Mutational analysis of a minibinder against a Thermoproteaceae peroxiredoxin

The site on this thioredoxin-dependent peroxiredoxin from Thermoproteaceae posed a mixed chemical problem. Exposed aromatic and aliphatic side chains, many on loops, lay among arginines and aspartates, so a binder had to cover nonpolar surface while accommodating nearby charges.

Target sequence: MVREGELAPDFEAVAHDGSRVRLSDLRGKWVVLYFFPKAFTPGCTREARSFSAEWGEFRKMGVEVMGVSRDDPATLARFAEAEGAGFKFISDQDGSVAKAYGVLGMLGMADRVTFVIDPEGKVAGVVKGFSVRPDQHPEAALRVVTQRARQQ

Starting minibinder, 67 residues: DLSPLFTRKNYKSDDEWKDKTLEFFYNLGIKKGLTFDEIEKSFINILGVPDRDFVEKFIKKKRKEAQ

In silico complex, binder last:
């Protein structure tokens, strides 16, 4: 799994809205890249809803938020609409992005892991594990951004 | 397209929603040759920690049915 201090693996993928996203194009911005198992499932719904509730704060700070799963773009578009998401969902159908980050789990889905990526493209924090609820990922990610931004 | 299977509004309760979600991933885990412990750990990732008791009850039922 990609660790704090490492360069976040670059990727280019299709988002839920049909746009293409390349991580290296986001240099100069903080990026919250959250991996989740499967759209519409209970934990993933709670997490997306929580990120949507916090979206205004992320946007105010100029932080890019992206959710990543193996769902197809059409499924992610319906999920984004259902959960009121203002941020992008990345369709990683072949699992190559999850594999590059080392978060492809035993059931063939991405594990619930959030990477906070700094403006130089380095991982500044990782949110994971059973002690962190799905709905706590946005707050934990935001805390990393605010703490690291103060140290600059 | 499996989205209707996981969509909350297609169920009358959160418990029914969780149960149907777990049933799908249980059958997937069995097909992949995972142990009960591996399947249970994966379910906590799917539902989250607050639903741990629900997952434990589900797995206990499945172990009993397999005897």
């Amino acid at each position: 799994m990609v660790r704090e201090g490492e360069l976040a693996p670059d990727f280019e993928a299709v988002a839920h809205d049909g746009s293409r996203v390349r991580l290296s194009d986001l240099r100069g911005k903080w990026v919250v890249l959250y991996f989740f198992p499967k759209a519409f499932t209970p934990g993933c719904t709670r997490e997306a809803r929580s990120f949507s509730a916090e979206w205004g704060e992320f946007r105010k700070m100029g932080v890019e938020v992206m959710g990543v799963s193996r769902d197809d773009p059409a499924t992610l578009a319906r999920f984004a609409e259902a959960e009121g998401a203002g941020f992008k969902f990345i369709s990683d159908q072949d699992g190559s992005v999850a594999k590059a980050y080392g978060v492809l789990g035993m059931l063939g889905m991405a594990d619930r892991v959030t990477f906070v990526i700094d403006p130089e493209g380095k991982v500044a924090g990782v949110v994971k594990g059973f002690s962190v609820r799905p709905d706590q990922h946005p707050e934990a990610a935001l805390r990393v951004v605010t703490q690291r931004a103060r140290q600059q | 397209d499996l989205s209707p299977l996981f969509t909350r509004k297609n169920y009358k309760s959160d418990d029914e929603w969780k149960d149907k979600t777990l049933e799908f991933f249980y059958n997937l885990g069995i097909k992949k040759g995972l142990t009960f412990d591996e399947i249970e750990k994966s379910f906590i990732n799917i539902l989250g920690v607050p639903d741990r008791d629900f997952v434990e009850k589900f797995i206990k039922k499945k172990r009993k049915e397999a005897q």

All structures and changes in binding described here were predicted by computation, not measured. Each candidate was made from the incumbent, the best design up to that point, and compared with it. Mutations always refer to the binder, and target residues are identified as such.

1. With S3E/V49N, the modelled interface improved, and both mutations were carried forward. In helix 1, E3 replaced the serine's hydrogen bond to target R78 with a salt bridge, taking over from binder D1. Loop residue N49 kept the valine's contact with target F130 and added a hydrogen bond to its backbone. Either polar interaction could have helped.

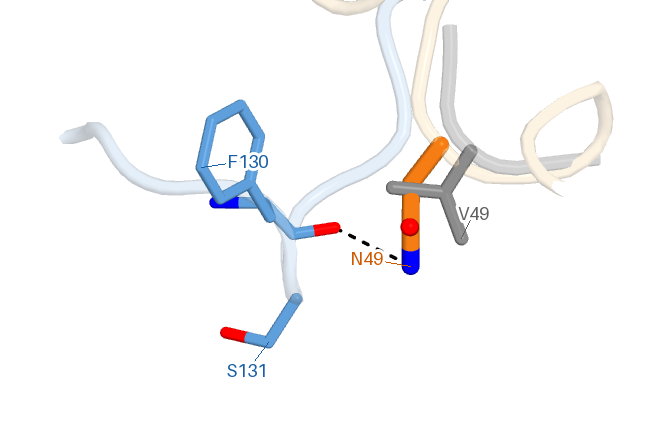
V49N beside target F130 and S131, with the old side chain in gray, the new one in orange and target residues in blue. Dashes in these pictures mark polar contacts in a single prediction; the text follows the consensus of the predictions, so the two can differ.

2. S42E/P50D/K61E improved the modelled interface and became the incumbent. D50 stayed against target R133 and formed a salt bridge with target R46, which proline could not do. E42, in helix 3, gained a hydrogen bond to the backbone of target M106 but approached the like charge of target D111. Position 61, in helix 4, made no lasting contact either way.

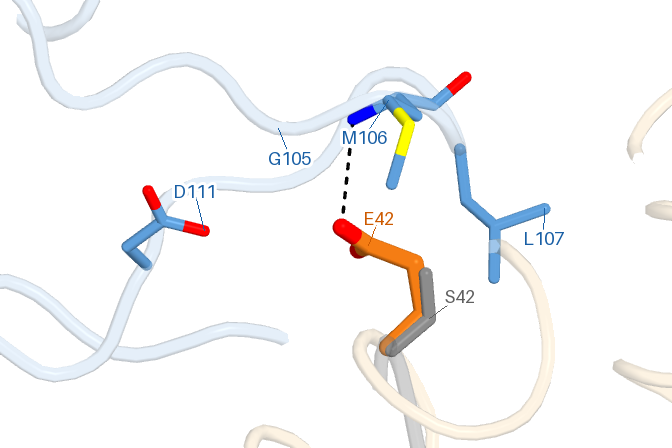
S42E with target M106, L107 and D111.

3. Under T7P/R52K, the modelled interface deteriorated sharply. Loop residue P7 settled against target F40, which threonine had only grazed, and K52 lost the arginine's faint contact with target F130. Binder E3 and F6 both lost contacts, suggesting that the rigid proline displaced helix 1.

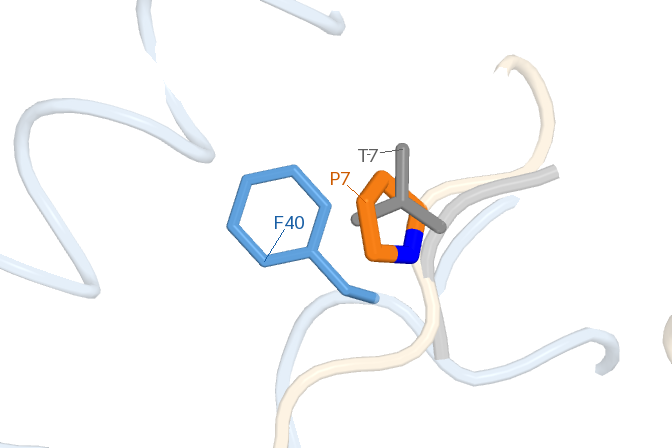
T7P next to target F40.

4. E42Y/N45E/D50L caused a large deterioration of the modelled interface. Y42 reached target M109 but gave up the hydrogen bond to target M106. E45, in helix 3, lost both of the asparagine's hydrogen bonds with target R112, and L50 lay against target R46 without pairing its charge. The new nonpolar contacts apparently could not replace these polar ones.

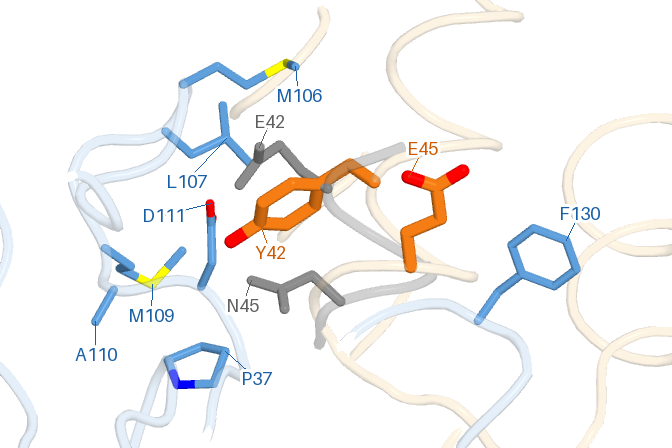
E42Y and N45E among target L107, M109, D111 and F130.

5. The next candidate carried D51E/E61Q, and the modelled interface improved, making it the incumbent. Loop position 51 only brushed target R46 with either acid, and position 61 still had no stable partner on the target. The contacts did not explain the gain.

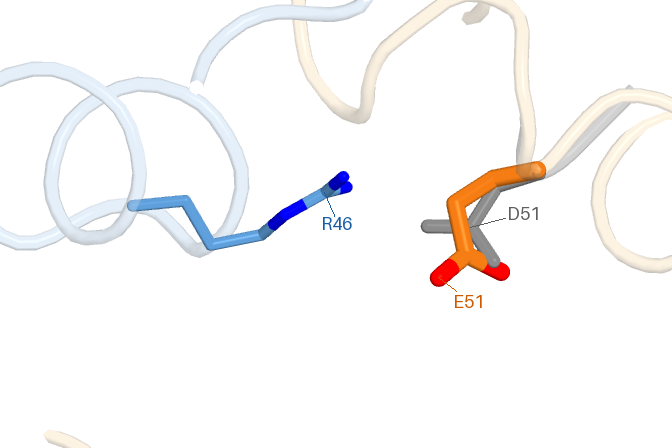
D51E near target R46.

6. After I46V/L47S, the modelled interface deteriorated greatly. At the end of helix 3, V46 touched target P37 but lost the contact with target M109 and the backbone hydrogen bond to target G43. S47 lost the leucine's contact with target P42 and its backbone hydrogen bond to target R46. The larger side chains probably seated the helix so that its backbone could bond.

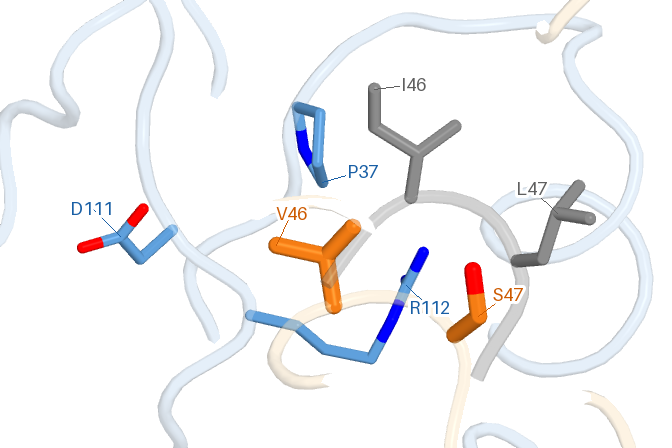
I46V and L47S with target P37, D111 and R112, the old binder overlaid on the new pose.

7. G29Q/N49Y made the modelled interface deteriorate. Y49 spread along target F130 through R133 but gave up the asparagine's hydrogen bond. Position 29, in helix 2, remained at the margin of target L107, while binder L28 and K32 lost contact with that leucine. These losses may have outweighed the tyrosine's wider coverage.

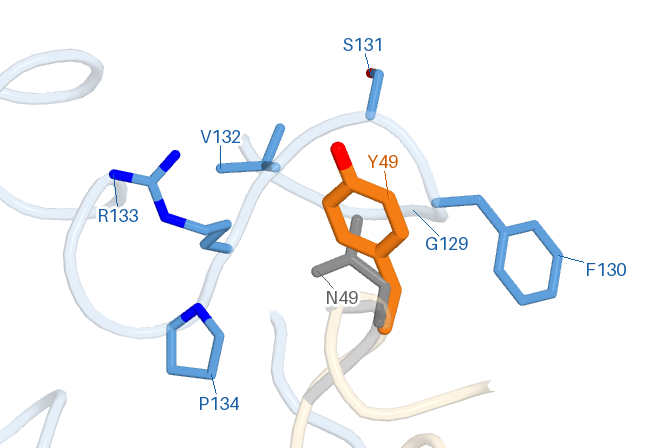
N49Y along target residues G129 to P134.

8. For W17T/E42Y/I46V, the deterioration of the modelled interface was severe. W17, in helix 2, had covered target T41, P42 and T45, and the small threonine held none of them. Y42 again lost the bond to target M106, while V46 kept its bond to target G43 but left target M109 and R112. Removing the indole was plausibly costly, although its share was not isolated.

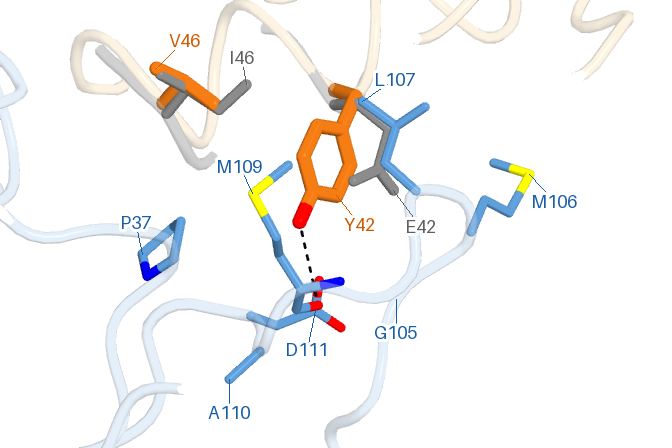
I46V and E42Y with target P37, M106, L107 and M109.

9. With L34M/L47F/N49E, the modelled interface deteriorated steeply. Loop residue M34 preserved the contacts with target M106 and L107. F47 still met target P42 but lost its backbone hydrogen bond to target R46, and E49 no longer bonded to the backbone of target F130. Binder E51 gained a salt bridge with target R46, which evidently did not compensate.

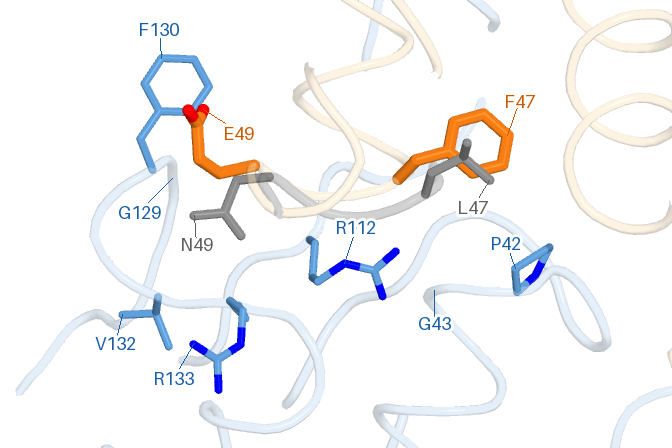
L47F and N49E near target P42, G43, F130 and R133.

10. E42S/N49V improved the modelled interface, and these two returns to starting residues were carried forward. S42 gave up the bond to target M106 but removed a negative charge near target D111, to which binder N45 now hydrogen-bonded. V49 traded its predecessor's hydrogen bond for contact across target F130, V132 and R133. Relieved repulsion and better packing were both plausible causes, and E42 or N49 may earlier have been carried along by companion mutations.

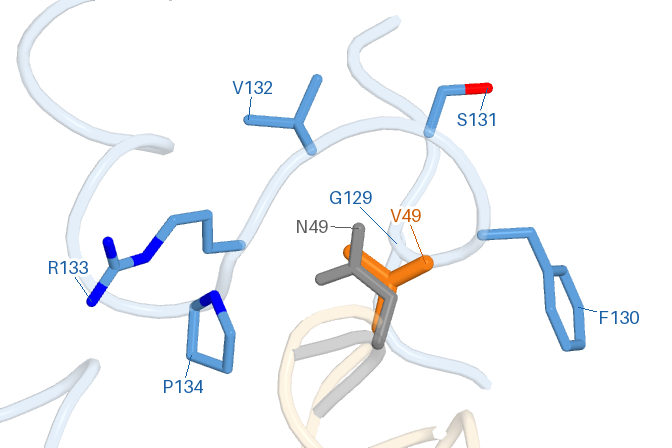
N49V beside target F130, V132 and R133.

11. On introducing E3V/F6Y/I44L, the modelled interface deteriorated. V3 lost both target F40 and the salt bridge to target R78, and L44, in helix 3, withdrew from target F130. Y6, in helix 1, retained the phenylalanine's contacts with target K38, F40 and T41, so the other two mutations were the likelier causes.

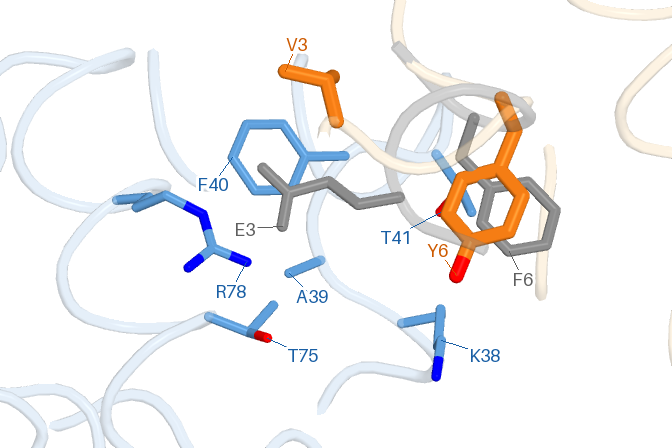
F6Y and E3V with target K38, F40, T41 and R78.

12. F6I/D50V led to a large deterioration of the modelled interface. I6 kept target F40 but no longer reached target K38 or T41. V50 still touched target R133 but lacked the aspartate's salt bridges, by then made to both target R46 and R133. The lost ring and the lost charge may each have contributed.

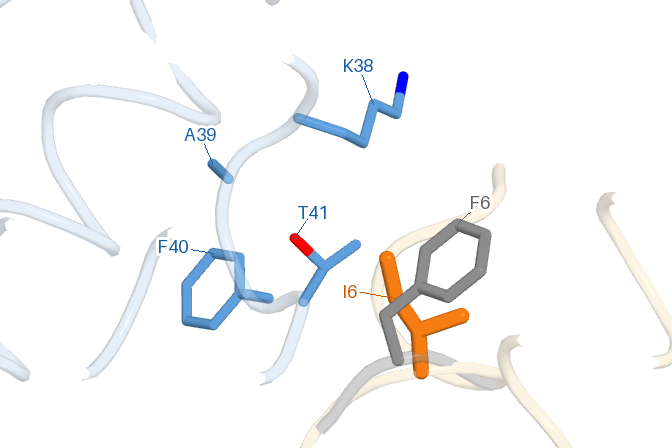
F6I beside target residues K38 to T41.

13. The candidate bearing I44L/L47I showed a deterioration of the modelled interface. L44 this time stayed on target F130, and I47 kept the leucine's interactions with target P42 and R46. However, binder N45 left target F130 and binder D50 lost its bridge to target R133, so altered branching may have shifted neighbouring residues.

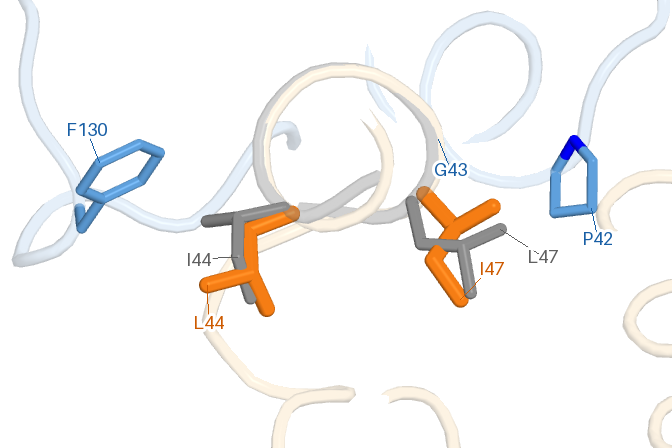
L47I and I44L with target P42, G43 and F130.

14. With W17Q/I44F, the modelled interface deteriorated. Q17 retained target P42 but not the tryptophan's contacts with target T41 and T45. F44 stayed against target F130, while binder K41 and N45 lost that ring and binder I46 lost its bond to target R112. Reduced coverage at position 17 and crowding at 44 were both possible explanations.

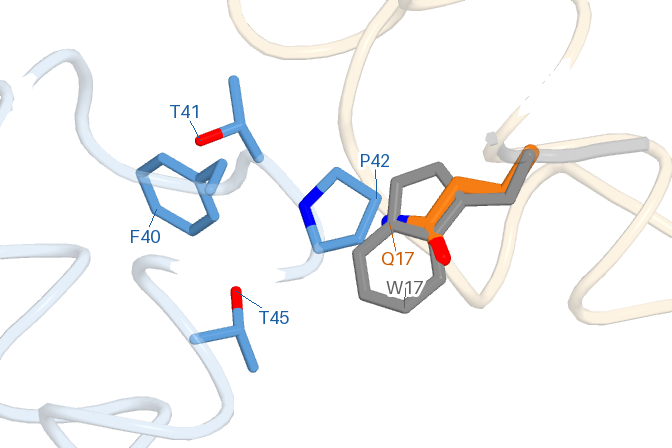
W17Q near target T41, P42 and T45.

15. E3R/R52D reversed two charges, and the modelled interface deteriorated. R3 still lay against target F40 and R78, but a salt bridge became a pairing of like charges. D52, in helix 4, lost only a marginal contact with target F130, which made position 3 the more probable cause.

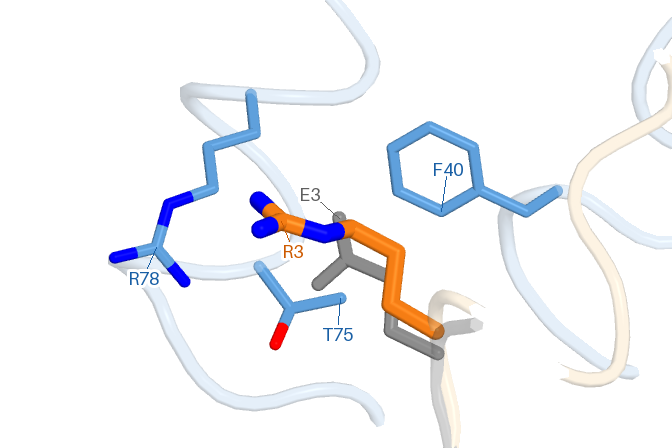
E3R with target F40, T75 and R78.

16. Following F6L/K18M/N45Q, the modelled interface deteriorated sharply. L6 kept the phenylalanine's partners, and M18, in helix 2, stayed on target P42. The longer Q45 preserved the bonds with target R112 but lost the hydrogen bond to target D111 and the contact with target F130. Binder D50 also lost its bridge to target R133. A misplaced amide or the smaller surface at position 6 could have been responsible.

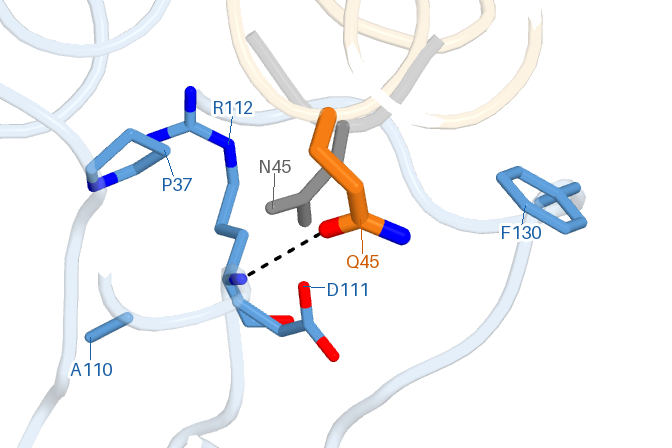
N45Q among target D111, R112 and F130.

17. F6K/F25N produced a severe deterioration of the modelled interface. K6 left target K38 and T41 and only skimmed target F40. N25, in helix 2, scarcely reached target L107 and M109, which the phenylalanine had covered. Binder E3 also lost its salt bridge to target R78. The polar replacements appeared poorly suited to these largely nonpolar surfaces.

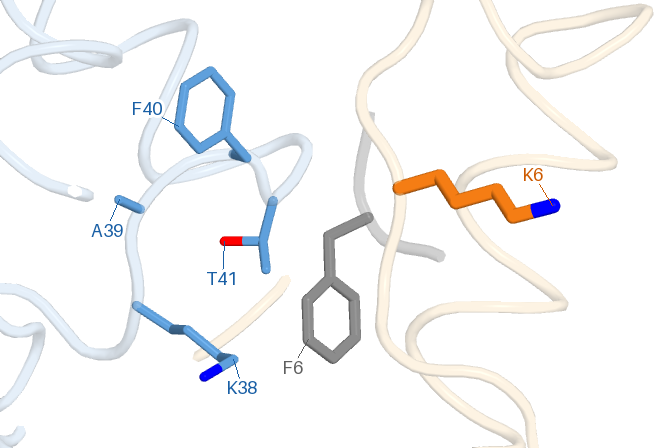
F6K beside target K38, F40 and T41.

The best design overall was candidate 10, which differed from the start by S3E/P50D/D51E/K61Q. Its modelled interface was greatly improved over the starting one and was predicted with confidence.

Final sequence: DLEPLFTRKNYKSDDEWKDKTLEFFYNLGIKKGLTFDEIEKSFINILGVDERDFVEKFIKQKRKEAQ

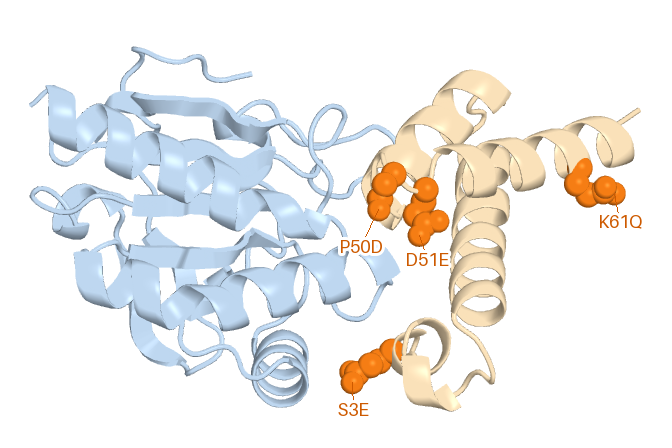
The final complex, with the target in pale blue, the binder in pale orange and side chains that differ from the start as orange spheres.

The predictions favored a broad nonpolar contact surface bordered by acidic residues, although no mutation was tested alone. Aromatic side chains carried much of that surface: binder F6 on target K38, F40 and T41, binder W17 on target T41, P42 and T45, and binder F25 on target L107 and M109. Aliphatic I44 and V49 suited target F130, while I46 and L47 accompanied backbone hydrogen bonds to target G43, R112 and R46. The preferred polar groups were an acid at position 3 for target R78, another at 50 for target R46 and R133, and the short amide of N45 for target D111, with a small neutral residue at 42. The predictions argued against shrinking the aromatic residues, reshaping positions 44 to 47, placing tyrosine or perhaps an acid at 42, and removing or reversing the charges that faced the target's arginines.